How does a small helical protein grip a surface that is part oil and part charge? This site on a bacterial DUF4440 domain-containing protein mixes aromatic and aliphatic side chains with acidic residues and exposed backbone. A binder has to cover the greasy parts while compensating any polar group it takes away from water.

The target sequence: MSHEIAAITRVVNAFAEAWNRHDMNAFAELFAQDAEFVNVVGIWWKGQPEIKAAHEFTHQTMFKNSRLSLQEVSVRLPAPEIAISRCRWTLEGHVSPEGDALPARHGILVNTLRKIDGAWRIIDSQNTDIVEGVLSRPQ

The starting design, a 70-residue minibinder: SREEGLMEYYRRANAYVRAHPEIVERVLARYLSPERAAEIVRVLRDGDVNDPRFREAALLFAHAFLESFN

Co-folded model of the target and the binder:
Amino acid sequence: MSHEIAAITRVVNAFAEAWNRHDMNAFAELFAQDAEFVNVVGIWWKGQPEIKAAHEFTHQTMFKNSRLSLQEVSVRLPAPEIAISRCRWTLEGHVSPEGDALPARHGILVNTLRKIDGAWRIIDSQNTDIVEGVLSRPQ
Amino acid sequence: SREEGLMEYYRRANAYVRAHPEIVERVLARYLSPERAAEIVRVLRDGDVNDPRFREAALLFAHAFLESFN
């Protein structure tokens, strides 16, 4: 149990580390080939290649000097080879296409991971942006 | 420089839209009519980065993208 939690936590930390190096090859390798990613506004990337391409684009443009930091990382194993991680994040240093500095952003990222061939891979990511001063809509 | 940064953005936006036109169209359609979204995708995909129409479309995409992406 603790051995698996440490391994999963390494994947979660590697997400931010690859982001902060802007190494989208390393970033993409954290994901299973058929992984899916739903971003903060519901854009749905299907498969590792789409996840990689979207992040390559952003990290070559508006995010190329950005920094992602994680807080409150939690890991649960609802099954032996399935994990759910949750964390808060802060994004700083991103710019408009014109190069203008933008305010820091905060959110919550949920990753579902599966153990595949002895390694933990992200199979699903769901990201939620925390929007200041806006009340939740009825669900 | 600011101008050099914008030119790099235009080139990379063109490359991304050529590779993933359907994703870009889905992003734009959240904010624009389907007809307008398709038009902008065509311009970004097929246009010349030095064309004023391309540049206008690329900036519209950037602002929609910036509001949409993390």
């Amino acid at each position: 149990m603790s051995h698996e939690i440490a391994a999963i936590t390494r994947v979660v930390n590697a997400f931010a580390e690859a982001w902060n190096r802007h190494d989208m090859n390393a970033f993409a390798e954290l994901f299973a080939q058929d992984a899916e990613f739903v971003n903060v506004v519901g854009i749905w990337w299907k498969g590792q290649p789409e996840i990689k391409a979207a992040h390559e684009f952003t990290h070559q443009t508006m995010f190329k000097n950005s920094r992602l930091s994680l807080q409150e990382v939690s890991v649960r194993l609802p099954a032996p080879e399935i994990a759910i991680s949750r964390c808060r994040w802060t994004l700083e240093g991103h710019v408009s296409p014109e190069g203008d500095a933008l305010p820091a952003r905060h959110g919550i990222l949920v990753n579902t991971l599966r153990k595949i061939d002895g390694a933990w891979r992200i199979i699903d990511s769901q990201n939620t942006d925390i929007v200041e001063g806006v009340l939740s809509r009825p669900q | 420089s600011r101008e050099e940064g914008l030119m790099e953005y235009y080139r990379r936006a063109n490359a991304y839209v050529r590779a993933h036109p359907e994703i870009v169209e889905r992003v734009l359609a959240r904010y624009l009519s389907p007809e307008r979204a398709a038009e902008i995708v065509r311009v970004l995909r097929d246009g010349d980065v030095n064309d004023p129409r391309f540049r206008e479309a690329a900036l519209l995409f950037a602002h929609a993208f910036l509001e949409s992406f993390n």

Every structure and binding effect here is computed rather than measured. Each trial modifies the current lead, which at first is the starting design.

## Trial 1: L6D and S68R

Would the binder hold on more tightly with L6D and S68R?

Prediction: No, binding weakens. Binder Leu6 rests against target Pro97 and Glu98, while binder Ser68 touches target Val41 and hydrogen-bonds through its backbone to Asn39. An aspartate might repel Glu98, but the variant has no reliable pose and neither substitution is isolated.

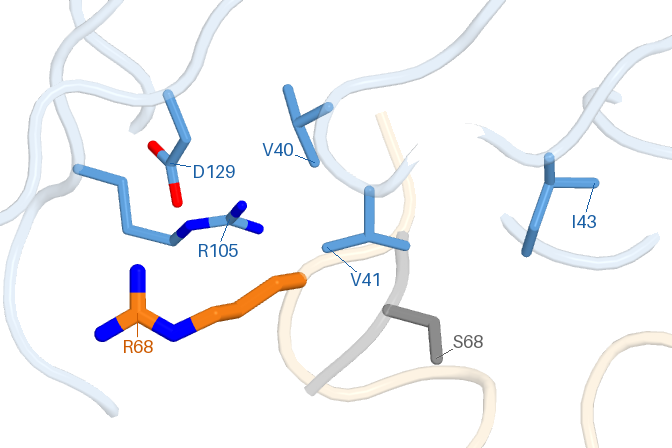
S68R overlaid on the earlier pose near target Val41 and Arg105, with the old side chain gray, the new one orange and target residues blue. Dashes in these pictures mark polar contacts in a single prediction; the text goes by what most predictions agree on, which may be fewer bonds.

## Trial 2: A62I and F69H

Do A62I and F69H help, hurt or make no difference?

Prediction: They hurt. Binder Ala62 meets target Pro97, and binder Phe69 lies against target Ile43, Trp45 and Thr58. Crowding at 62 or lost hydrophobic contact at 69 could be responsible, though the new arrangement is uncertain.

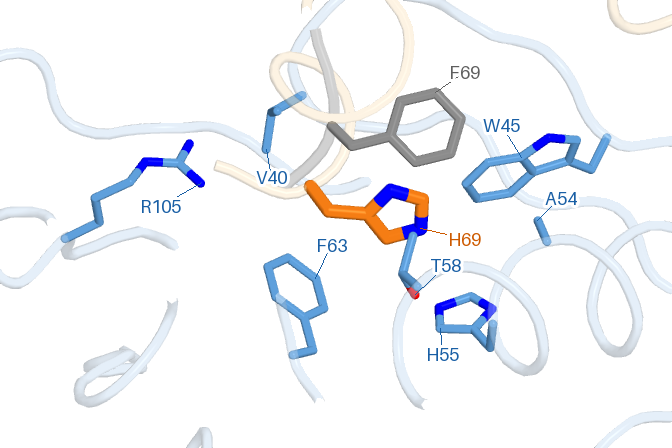
F69H among target Val40, Trp45 and Thr58.

## Trial 3: H20I

Is binding lower or higher after H20I?

Prediction: Lower. His20, in a binder loop, touches target Ala53. Branched isoleucine may fit this loop poorly, but its contacts cannot be established.

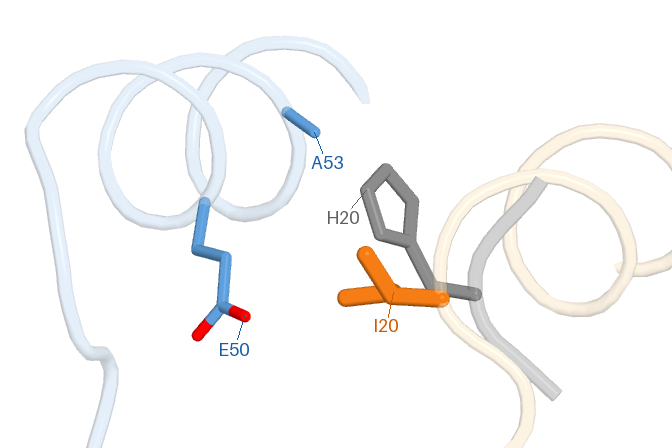
H20I beside target Glu50 and Ala53.

## Trial 4: R12K and F65R

Do R12K and F65R give better affinity than the current lead?

Prediction: No, poorer affinity. Both original residues touch target Phe57, and binder Arg12 also hydrogen-bonds to target Gln60. Replacing an aromatic contact with a charge is a plausible cost, though no dependable pose supports this.

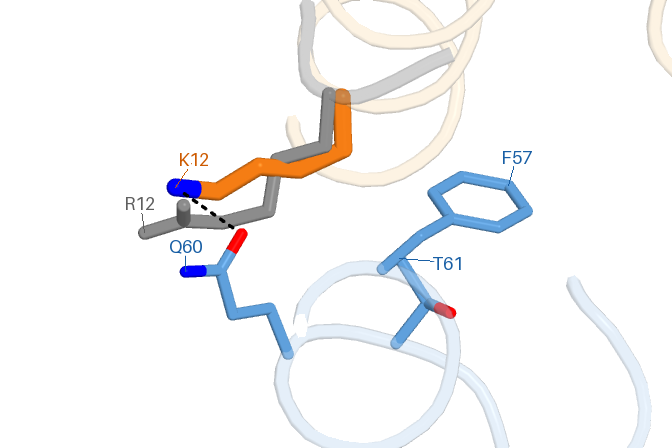
R12K near target Phe57, Gln60 and Thr61.

## Trial 5: Y16K and F65L

If the binder carried Y16K and F65L, would binding strengthen?

Prediction: No, it weakens greatly. Binder Tyr16 covers target Ala53, Ala54 and Phe57, and binder Phe65 also meets Phe57. The new contacts are unresolved, but removing both rings may leave this hydrophobic patch poorly covered.

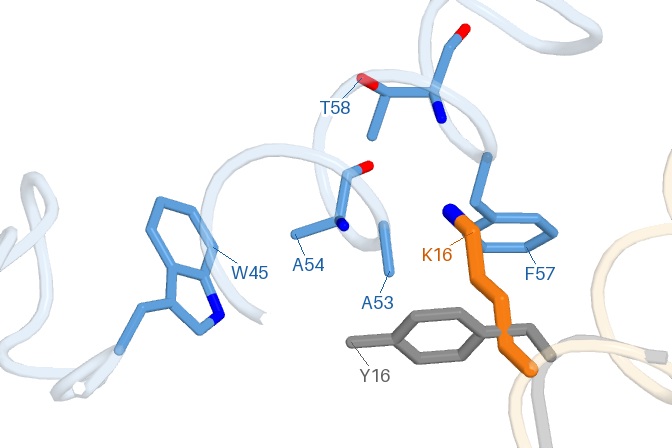
Y16K overlaid on the earlier pose near target Ala53, Ala54 and Phe57.

## Trial 6: L6Y

Is L6Y helpful, harmful or neutral?

Prediction: Very harmful. Leu6, in the binder's first helix, adjoins target Pro97 and Glu98. Tyrosine may be too bulky there, although the variant cannot be placed with confidence.

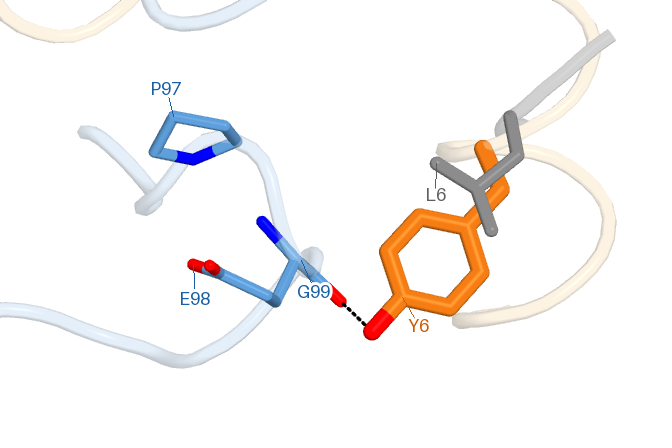
L6Y beside target Pro97, Glu98 and Gly99.

## Trial 7: R2L

Does binding rise or fall with R2L?

Prediction: It falls. Binder Arg2 forms a salt bridge with target Asp100 and a hydrogen bond to the backbone of target Glu98. No clear pose emerges, but a leucine side chain can supply neither bond.

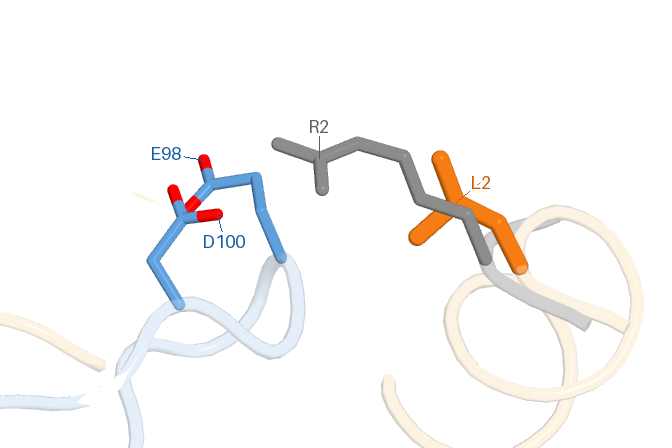
R2L near target Glu98 and Asp100.

## Trial 8: R2N

Does R2N improve on the current lead's affinity?

Prediction: No, affinity drops. Asparagine can donate hydrogen bonds, but it is short and neutral. Its placement is uncertain; together with R2L, the result suggests that this acidic target loop prefers arginine's reach and charge.

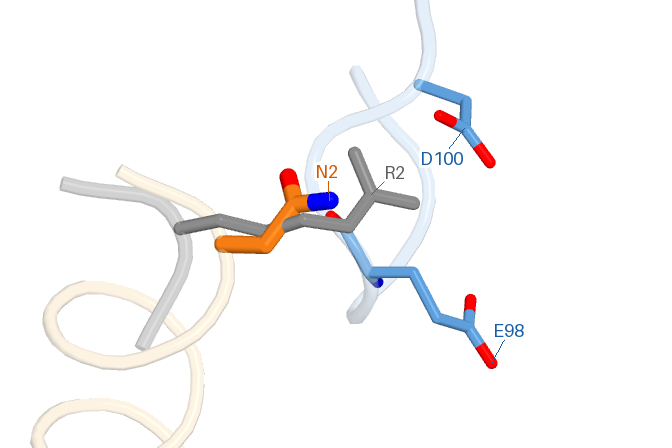
R2N near target Glu98 and Asp100.

## Trial 9: R12L

Would R12L make binding stronger?

Prediction: Yes, much stronger. Binder Arg12 touches target Phe57, Gln60 and Thr61, hydrogen-bonding to Gln60, whereas leucine keeps only Thr61. Elsewhere, binder Tyr16 gains a hydrogen bond to the backbone of target Ala53, and binder Ile23 and Arg26 settle against target Ala53 and Trp45, respectively.

The shorter, uncharged side chain may let neighboring residues seat better, despite some lost contacts. This variant becomes the current lead.

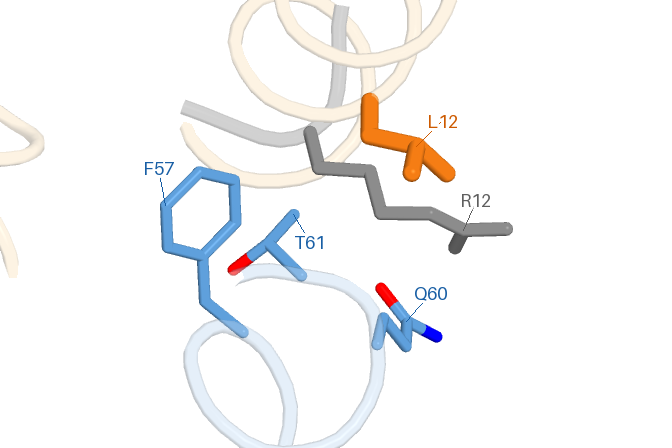
R12L beside target Phe57, Gln60 and Thr61.

## Trial 10: H20Q

Does H20Q help, hurt or change nothing?

Prediction: It hurts badly. Glutamine still touches target Ala53, but the contacts just gained by binder Tyr16, Ile23 and Arg26 disappear. Since isoleucine also fares poorly, histidine's particular shape may help position this region.

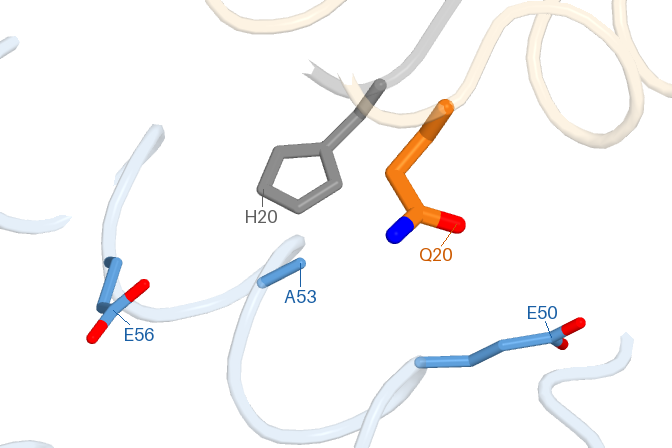
H20Q near target Glu50, Ala53 and Glu56.

## Trial 11: Y31H

Is binding higher or lower with Y31H?

Prediction: Lower. Binder Tyr31 only grazes target Val41, and histidine makes no lasting contact. The backbone hydrogen bond from binder Leu66 to target Arg105 also goes, suggesting that tyrosine supports the interface indirectly.

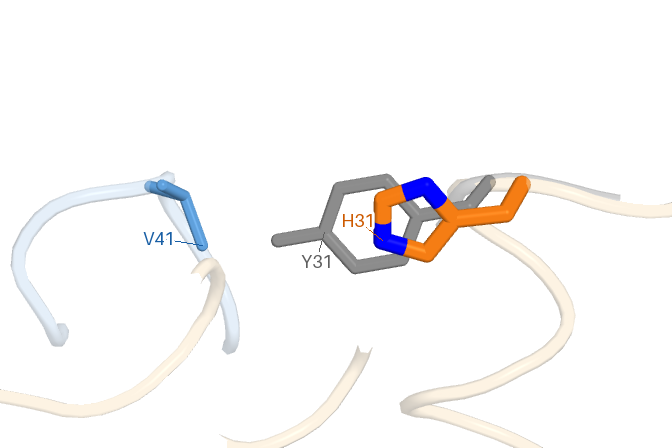
Y31H near target Val41.

## Trial 12: R26S

Does R26S offer better affinity than the current lead?

Prediction: No, far poorer affinity. Arg26, in the binder's second helix, lies on target Trp45, pairs with Glu50 and hydrogen-bonds to the Trp44 backbone. Serine merely brushes target Ile43, and losing those interactions probably explains the drop.

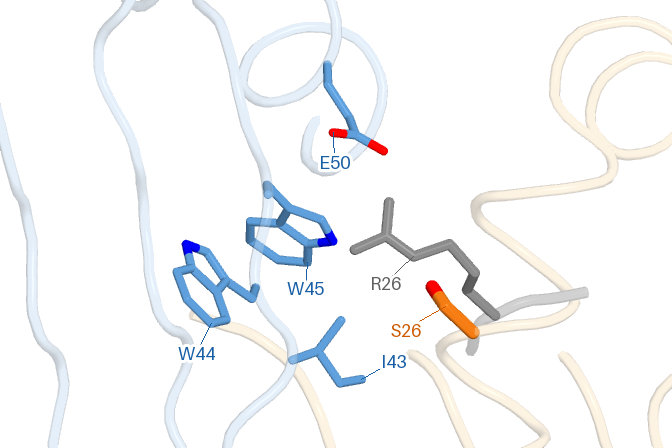
R26S beside target Ile43, Trp44, Trp45 and Glu50.

## Trial 13: A13W

Would a binder carrying A13W bind more strongly?

Prediction: No, far more weakly. Binder Ala13 sits directly against target Phe57. Tryptophan probably cannot fit where a methyl group does, though there is no trustworthy pose to inspect.

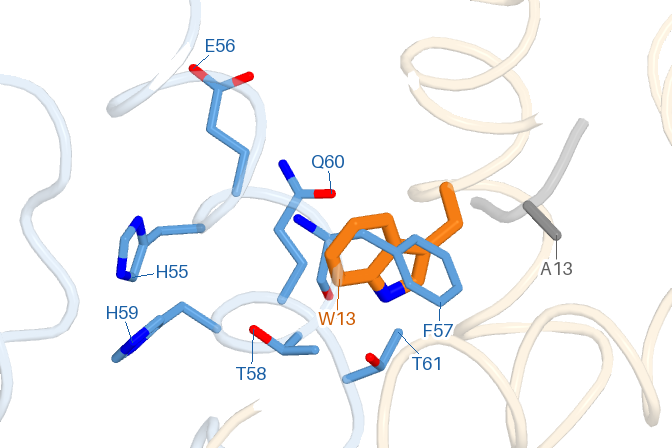
A13W overlaid on the earlier pose near target Phe57, Thr58 and Thr61.

## Trial 14: L66D

Is L66D a gain, a loss or neutral?

Prediction: A large loss. Binder Leu66 contacts target Met62 and Leu102, and its backbone bonds to Arg105. Aspartate retains only Met62, while binder Phe69 loses target Val40 and Leu91. Placing a charge in these oily surroundings likely outweighs binder Asn70's new contact with Arg105.

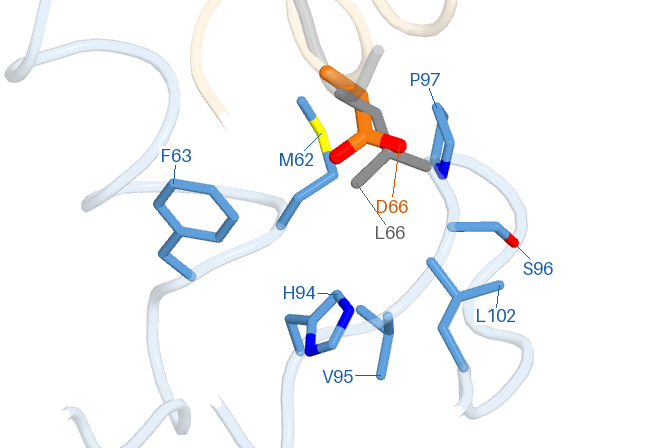
L66D among target Met62, Phe63 and Leu102.

## Trial 15: E67R

Does E67R lower or raise binding?

Prediction: It raises binding. Both side chains only skim target Val40, Val41 and Arg105. Binder Leu6 and Leu59 gain contacts with target Glu98 and Pro97, respectively, while binder His63 loses its hydrogen bond to Glu98. These shifts offer no clear explanation. E67R joins R12L in the current lead.

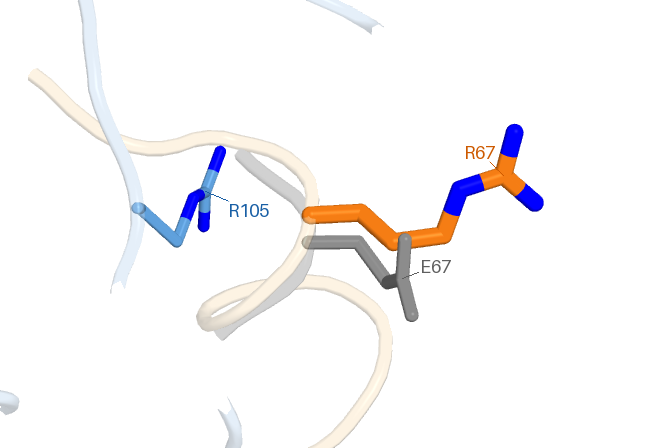
E67R near target Arg105.

## Trial 16: Y9L and F61M

Do Y9L and F61M together improve affinity?

Prediction: Yes, affinity improves. Binder Leu9 keeps target Thr61 and Pro97 but gives up Phe57, which binder Met61 still touches and binder Ala62 now reaches. Slimmer side chains may allow closer packing around that ring, though neither substitution can be credited alone. Both enter the current lead.

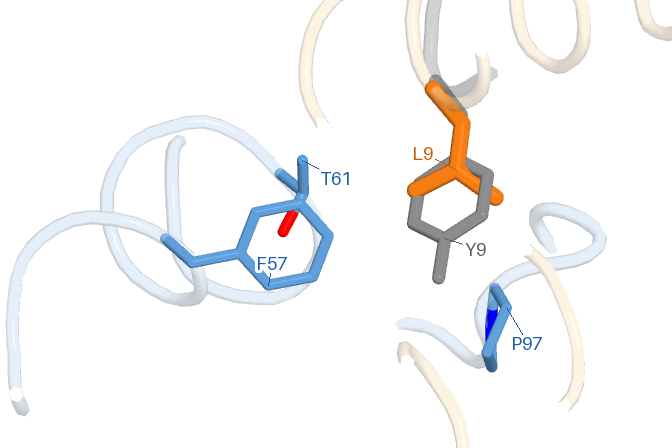
Y9L beside target Phe57, Thr61 and Pro97.

## Trial 17: A15E and L32Y

Would adding A15E and L32Y strengthen binding?

Prediction: No, it stays about the same. Neither binder position makes sustained contact with the target before or after, which fits the result. The current lead is unchanged.

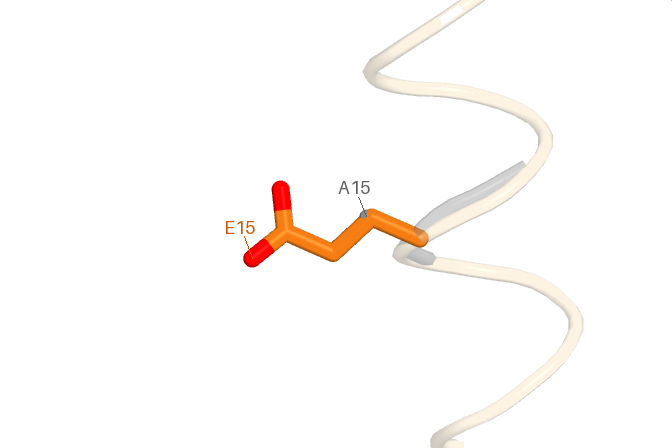
A15E, with no target residue close enough to draw.

## Trial 18: L9R

Does L9R help, hurt or leave binding alone?

Prediction: It is roughly neutral. Arginine keeps the contact with target Thr61 and trades packing against Pro97 for a hydrogen bond to its backbone. The exchange may simply balance out, and L9R is not carried forward.

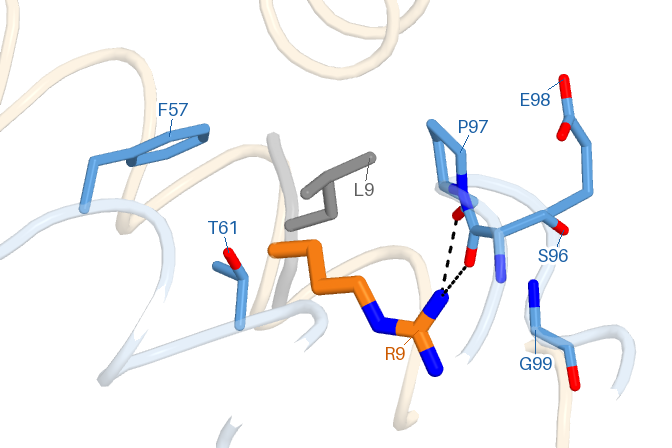
L9R near target Thr61, Pro97 and Glu98.

## What this target wants

The best design overall carries Y9L, R12L, F61M and E67R, and is predicted to bind far better than the start, with a confidently modelled interface.

Its sequence: SREEGLMELYRLANAYVRAHPEIVERVLARYLSPERAAEIVRVLRDGDVNDPRFREAALLMAHAFLRSFN

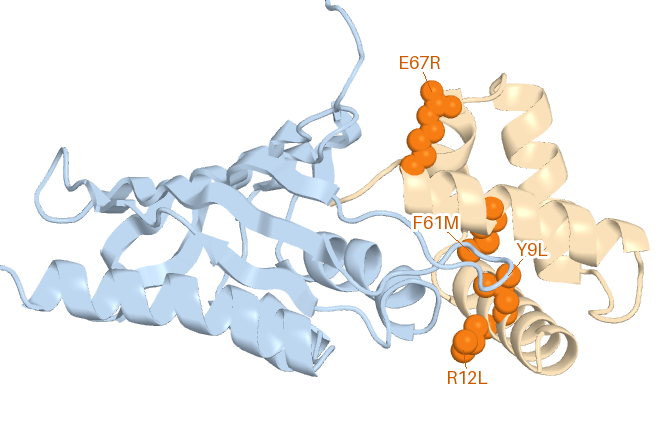
The final complex, with the target pale blue, the binder pale orange and side chains that differ from the start as orange spheres.

The predictions favor a snug hydrophobic center around target Phe57: a small Ala13 on the binder, with Leu12 nearby and Leu9 and Met61 as a pair, although position 9 also tolerates arginine. Binder Leu66 covers target Met62 and Leu102. Keeping binder Tyr16, Phe65 and Phe69 aromatic and Ala62 small also looks favorable, though that evidence comes only from paired substitutions.

Around this center, they favor long, positive side chains, with binder Arg2 reaching target Asp100 and binder Arg26 reaching target Glu50. The binder's His20, Tyr31 and Arg67 are also preferred despite modest direct contact. The changes to avoid, by these predictions, are shortening the salt-bridging arginines, putting large rings at binder positions 6 or 13, and placing an acid at 66.